# Reading a nanobody interface with a prolyl isomerase

The target was a peptidyl-prolyl cis-trans isomerase from Rhodothermales, a type of enzyme that speeds rotation of the peptide bond preceding proline.

Target sequence: MRKSLFLLPLLLLFAACDATDSDVASANSTVTVNYTGTLEDGTVFDQAQGATFNLAQTIPGFRDGVAGMRIGEQRTFVVPPEQGYGAQGVPGTIPPNATLTFEVELVDVL

Starting nanobody sequence: EVQLVESGGGVVQPGGSLRLSCVASRIIVSGRAIAWYRQTPGNQRDWLATIIGGDITNYADSVKGRFTVSRDNAKNTVYLQMNSLRPEDTALYYCRDILLDYWGQGTLVTVSS

Structure prediction before any mutation:
């Protein structure tokens, strides 16, 4: 009779997978990142090395793109205008209805 | 928390000059996209100028040739030098970090005889 042994390991795996990891960013984390933001034509509109801020203070697409990264991870993600600067853009910097591409390295989660 | 604080506003005569400062704390402004805006009562904030990495700058047509944005990384400060000021430049002036979604209280510039 081995029915109970199979269920116990599976339940423990689920509990262990739900554990909070201090190396993983969440949408409300204060993080240190290196990043580059580019327009569709490849123009760099923003960049930084060692920038520290709370992800909740950033545009939604950046916040959501960085959430779930581990320290040392690099990620490239696309931000549609509704998660970025919308129809207004940032005149002279971000065109109206711009899709953005971010390349991010997560340096630290504080 | 991250802060950008504008200062250097005041009252000047037409044709005069002012230099505005945007001092950052808890974020290093080197390499970052920082923009200047202004707002008159009852209107949206108008973009004026942006400085990005490599100190590349861009200006609204209304201020090109009169305004200059610059950065002093040692002071963690972005400047807006405003020359040949006109009465229509009277506004509340703001700086903004492009990625961050917040605004300061601004600094008032009044150009009047």
């Amino acid at each position: 009779m081995r029915k109970s042994l199979f269920l116990l390991p599976l339940l423990l795996l689920f509990a262990a997978c739900d554990a909070t990891d201090s190396d993983v960013a969440s949408a409300n984390s204060t993080v240190t990142v290196n990043y580059t933001g580019t327009l569709e034509d490849g123009t760099v509109f923003d960049q930084a090395q060692g920038a520290t801020f709370n992800l909740a203070q950033t545009i939604p697409g950046f916040r959501d793109g960085v959430a779930g990264m581990r320290i040392g991870e690099q990620r490239t993600f696309v931000v549609p205008p509704e998660q970025g600067y919308g129809a207004q853009g940032v005149p002279g910097t971000i065109p109206p209805n711009a899709t953005l591409t971010f390349e991010v390295e997560l340096v630290d989660v504080l | 928390e991250v802060q950008l604080v504008e200062s250097g506003g005041g009252v000047v005569q037409p044709g005069g000059s002012l230099r505005l400062s945007c001092v950052a704390s808890r974020i290093i402004v080197s390499g970052r996209a920082i923009a200047w805006y202004r707002q008159t009562p009852g209107n949206q904030r108008d973009w004026l100028a942006t400085i990005i990495g490599g100190d590349i700058t861009n200006y609204a047509d209304s201020v090109k040739g009169r305004f200059t944005v610059s950065r002093d990384n040692a002071k963690n400060t972005v400047y807006l030098q405003m020359n040949s000021l006109r009465p229509e430049d009277t506004a509340l002036y703001y700086c903004r970090d492009i990625l961050l979604d917040y605004w300061g209280q601004g600094t008032l510039v009044t150009v009047s005889s």

The target site included the aromatic residues Y35, F45, F53, F62, Y85 and F102, the polar D46, Q47 and Q57, and a loop from V90 to T93. The binder met it with its three variable loops (CDR1 to CDR3) and some framework residues. Numbering is sequential along each chain.

All structures and binding changes here were computed rather than measured. Each mutant was built from, and compared with, the best design so far, called the template.

## 1. G31R/N58T/L99N/L100F

Grafting G31R/N58T/L99N/L100F onto the starting design loosened its predicted grip. In CDR3, L99 had nestled among target Y35, F53, T58, I59, F62 and F102, whereas asparagine only grazed I59 and Y85. Binder F100 found no stable partner, although R31 reached target A51 and F53. A polar residue probably suited the hydrophobic pocket poorly, but the other substitutions and an altered pose obscured the cause.

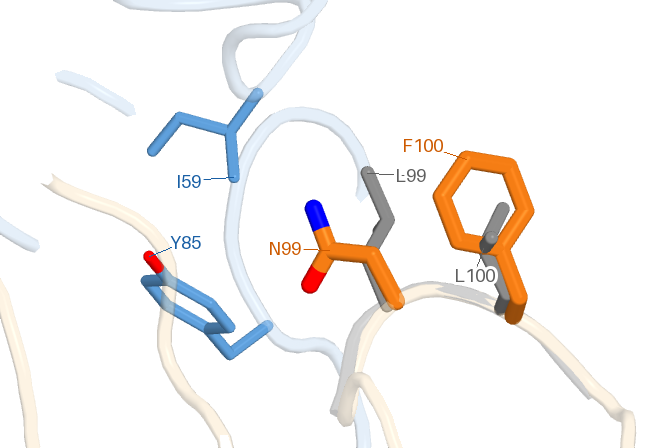
L99N/L100F near target I59 and Y85, with the old binder overlaid on the new pose, old side chains gray, new ones orange and target residues blue. Each close-up shows one of several predicted models, with close polar atoms joined by dashes; the text follows the consensus of the predictions, so the two can differ.

## 2. L100S

For L100S, predicted binding moved downward. Leucine had rested against target F53 and Q57, while serine merely brushed Q57 and T58. This lone substitution suggested that the position needed enough nonpolar surface to cover the aromatic ring.

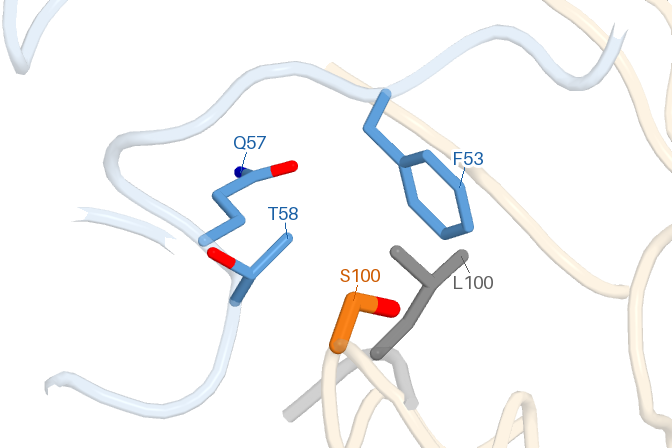
L100S beside target F53, Q57 and T58.

## 3. I27T/G31S/R32W/I98W

With I27T/G31S/R32W/I98W, modelled binding fell sharply. CDR1 lost both the packing of I27 against target F53 and the hydrogen bond from R32 to target Y35. Binder W98 retained isoleucine's contacts with target Y85 and V90, so the damage may have arisen largely in CDR1.

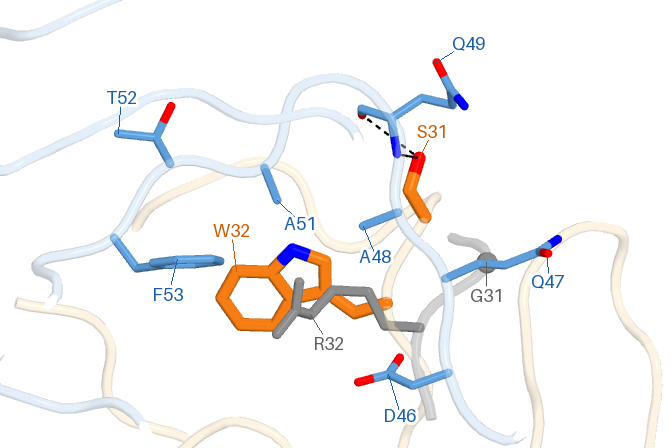
G31S/R32W near target D46, Q47, A48 and F53.

## 4. L99Y/D101L

Adding L99Y/D101L greatly weakened the template's predicted hold. In a changed pose, binder Y99 lay against target I59 and P60, without leucine's aromatic partners. Position 101 lost its backbone hydrogen bond to target Q57. Tyrosine may have been too large for the pocket, though its effect was not isolated.

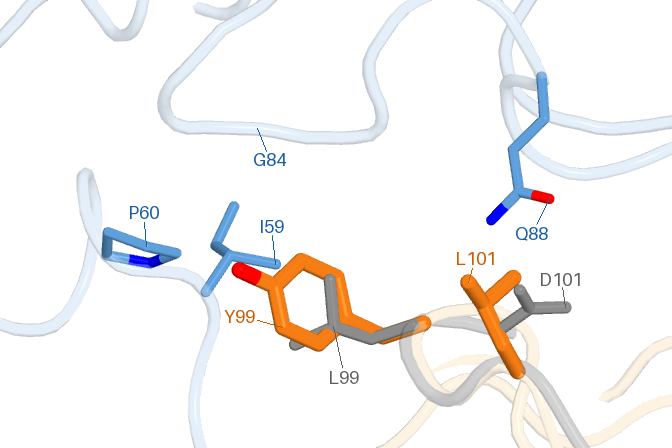
L99Y/D101L near target I59 and P60, with the old binder overlaid on the new pose.

## 5. I52L

For I52L, the predicted direction of binding was upward. In CDR2, isoleucine had only skimmed target V44 and F45, whereas leucine settled against F45 and T93. Neighbouring binder G53 gained a backbone hydrogen bond to target F45. Moving the side-chain branch outward perhaps let the loop sit closer, outweighing backbone bonds lost from binder L99 and D101. This mutant became the template.

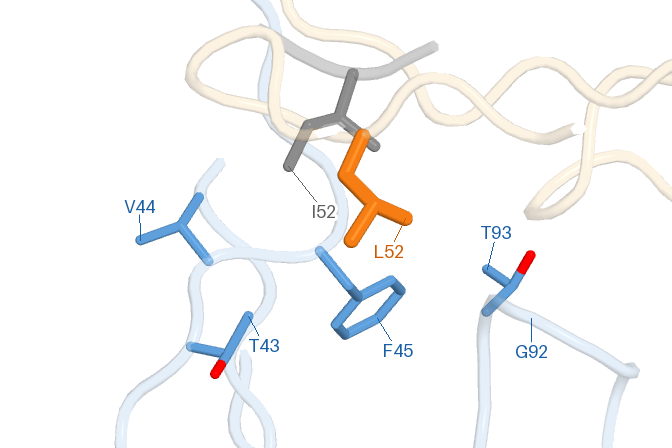
I52L beside target V44, F45 and T93.

## 6. I28S/G53A

When I28S/G53A was made, computed binding went up. Binder A53 kept the backbone bond to target F45 and added packing against V44, D46 and Q47. Position 28 had no lasting target contact before or after. Alanine's methyl group offered the simplest explanation, but an indirect effect of serine remained possible, since binder I27 also gained contact with target A51. Both substitutions were carried forward.

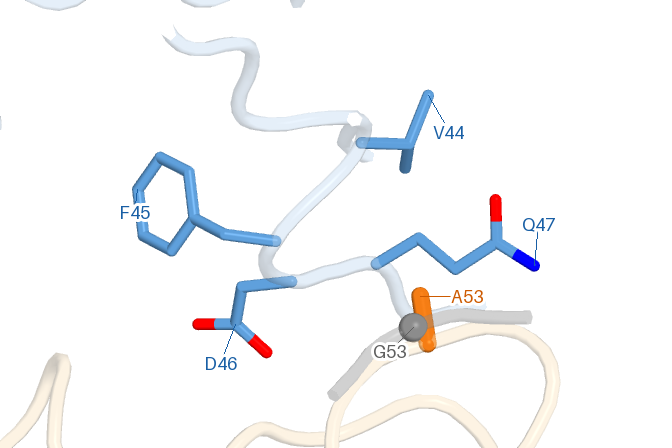
G53A beside target V44, F45, D46 and Q47.

## 7. A33K/L99M

Introducing A33K/L99M loosened the predicted grip severely. Binder A33 had fitted against target D46 and bonded to it through the backbone, while lysine bonded to the backbone of target F45 instead. Binder M99 still reached the aromatic pocket but stopped packing against target T58 and I59. Longer side chains may have disturbed both snug fits, and a new salt bridge from binder R32 to target D46 did not compensate.

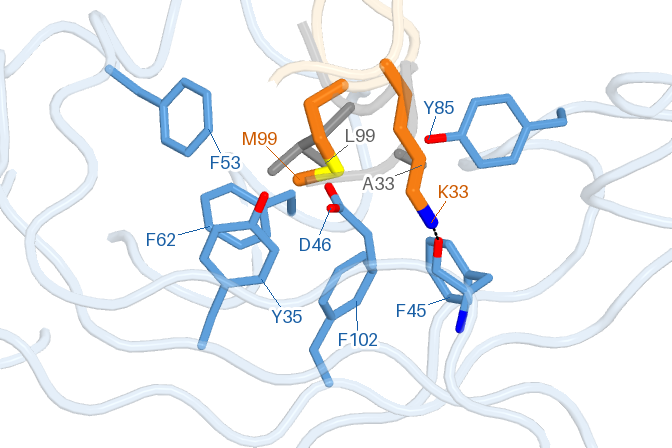
A33K/L99M among target Y35, F45, D46, F53, F62 and F102.

## 8. I98N/Y102N

For I98N/Y102N, predicted binding headed steeply downward. Binder N98 kept its backbone bond to target Y85 but lost isoleucine's packing against Y85, V90 and T93. Position 102 gave up only a glancing contact with target Q57. Lost hydrophobic contact at 98 seemed the likelier cause, although CDR2 also shed contacts.

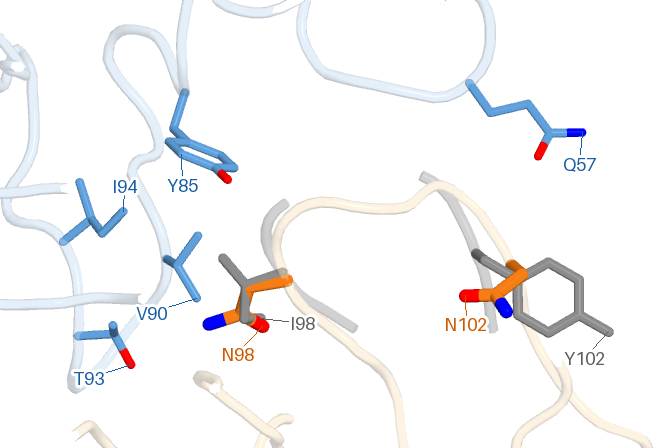
I98N/Y102N with target Q57, Y85, V90 and T93.

## 9. G31D/I98P

With G31D/I98P, modelled binding dropped a long way. Binder D31 lost glycine's backbone bond to target Q47, while P98 retained contact with target Y85 and V90 but not T93. Both substitutions restrict backbone freedom, which may have strained the loops.

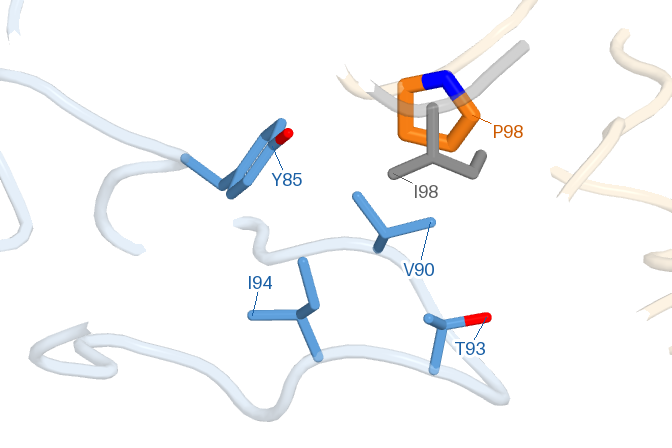
I98P near target Y85, V90 and T93.

## 10. L52I

Putting L52I into the template left its predicted grip about the same. Either isomer now rested against target F45, although isoleucine came with the loss of binder A53's backbone bond to that residue. Leucine's earlier advantage apparently depended on its surroundings, which now included I28S/G53A. The template kept L52.

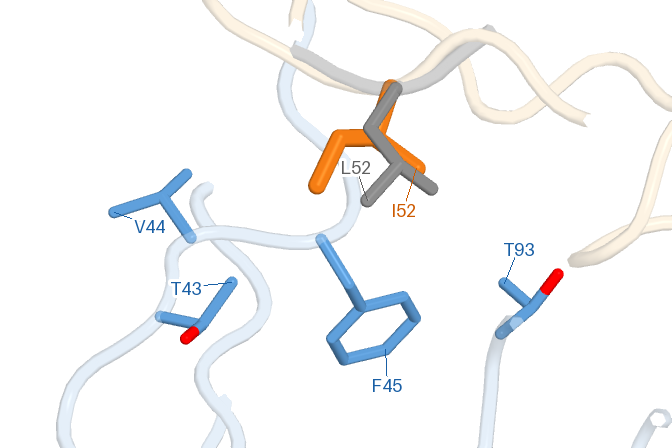
L52I beside target V44, F45 and T93.

## 11. I98M/L100T

For I98M/L100T, computed binding shifted downward. Binder M98 kept the backbone bond to target Y85 but packed only against V90, while T100 still met target F53. Flexible methionine and smaller, more polar threonine plausibly covered these surfaces less well.

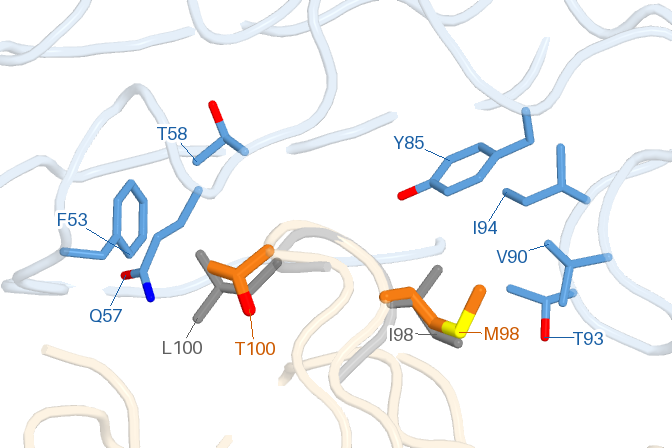
I98M/L100T near target F53, Y85, V90 and T93.

## 12. S30R/L52I/I98L/L100I

When S30R/L52I/I98L/L100I was made, predicted binding rose. Binder I100 added target Q57 to the existing F53 contact, and binder V2 gained a backbone bond to the same glutamine. Binder L98 held target Y85 and V90, I52 stayed against target F45, and R30 scarcely reached target Q47. Reshaping CDR3 while keeping it hydrophobic may have helped, but no single substitution could be credited. All four entered the template.

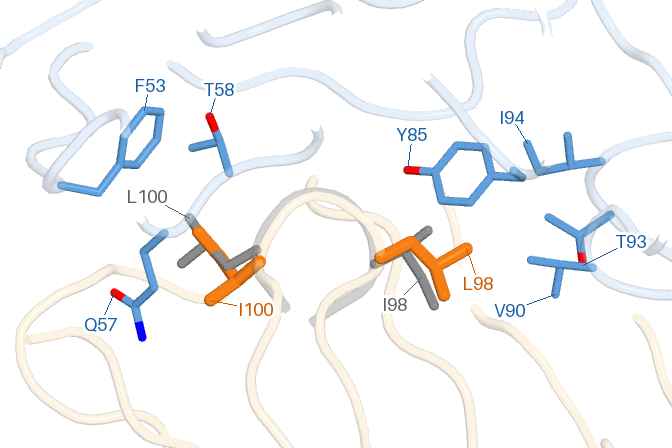
I98L/L100I near target F53, Q57, Y85 and V90.

## 13. N58R

Grafting on N58R left the modelled grip essentially unchanged. Like asparagine, arginine lay against target G92 and hydrogen-bonded to its backbone, so the extra length and charge apparently added little. The template retained N58.

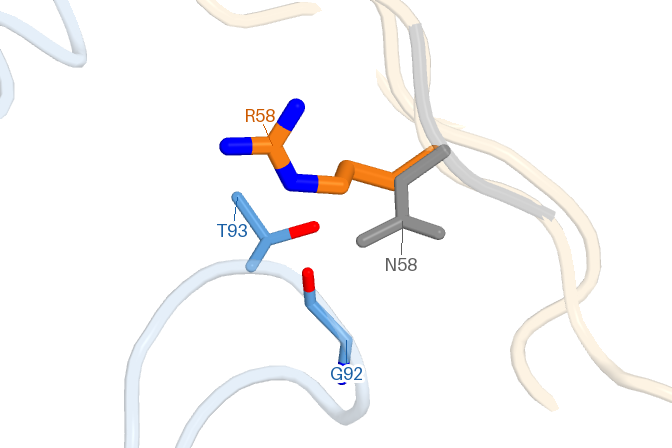
N58R beside target G92 and T93.

## 14. G31R/L99F

For G31R/L99F, predicted binding turned sharply downward. Binder R31 kept the backbone bond to target Q47, and F99 kept all of leucine's pocket partners, so these contacts did not explain the fall. Crowding was one possibility, as packing was lost between binder A33 and target F45, and between binder L98 and target Y85.

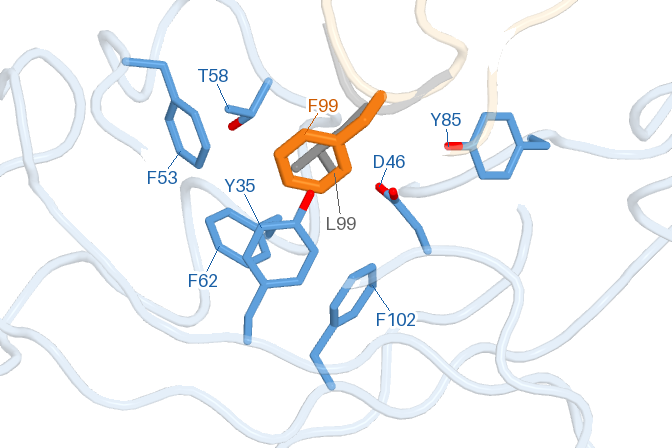
L99F among target Y35, F53, F62 and F102.

## 15. I27V/A33V/L98V/I100Y

With I27V/A33V/L98V/I100Y, expected binding went far down. Shortening binder I27 removed its contacts with target A51 and F53. Enlarging binder A33 cost its packing against target F45 and its backbone bond to D46. Binder V98 and Y100 kept their predecessors' partners, pointing tentatively to CDR1 and to accompanying losses in CDR2.

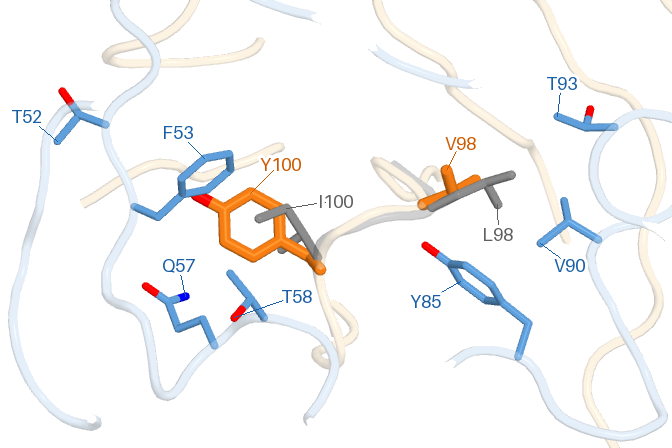
L98V/I100Y near target F53, Q57, Y85 and V90.

## 16. R26L

Adding R26L left the predicted hold about where it was. Both side chains only grazed target T52, suggesting a position too peripheral for its chemistry to matter much. The substitution was not kept.

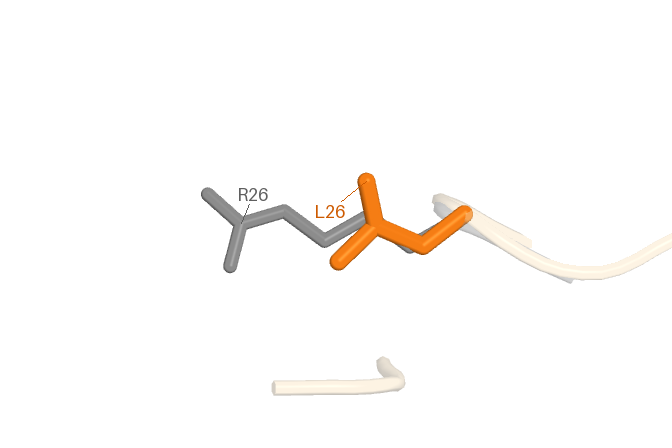
R26L, with no target residue close enough to be drawn.

## The final design and what the target favored

Mutant 12 was the best overall, with far better predicted binding than the start and a confidently modelled interface. It carried I28S/S30R/G53A/I98L/L100I, position 52 having returned to isoleucine.

Final sequence: EVQLVESGGGVVQPGGSLRLSCVASRISVRGRAIAWYRQTPGNQRDWLATIIAGDITNYADSVKGRFTVSRDNAKNTVYLQMNSLRPEDTALYYCRDLLIDYWGQGTLVTVSS

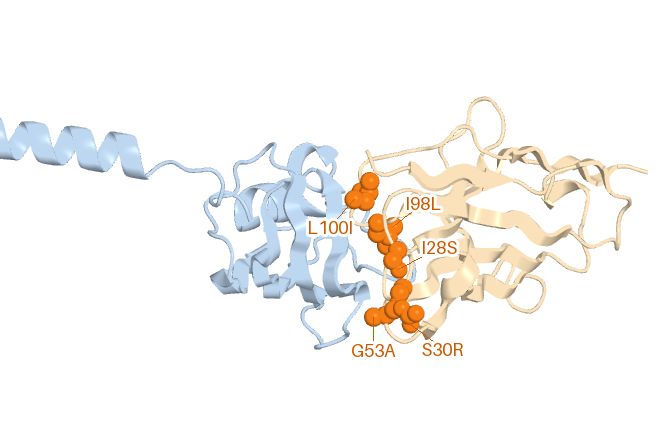
The final complex, with the target pale blue, the binder pale orange and side chains that differ from the start as orange spheres.

The predictions favored branched aliphatic side chains at binder positions 98 to 100. Leucine or isoleucine at 98 covered target Y85 and V90, leucine at 99 filled the aromatic pocket, and isoleucine or leucine at 100 covered target F53. Serine at 100 was disfavored, as was every mutant replacing L99, though each of those carried other substitutions.

Around this core, the models favored small binder residues, G31, A33 and A53, against the target stretch from V44 to Q47. Hydrophobic I27 and either isomer at 52 covered target F53 and F45 respectively. Binder R32, T50 and N58 supplied hydrogen bonds to target Y35, T93 and G92.

Combinations that put polar residues in the CDR3 core, proline at 98, aromatic rings at 99, larger residues at 31 or 33, or shorter ones at 27 were predicted to bind less well, making them the ones to avoid.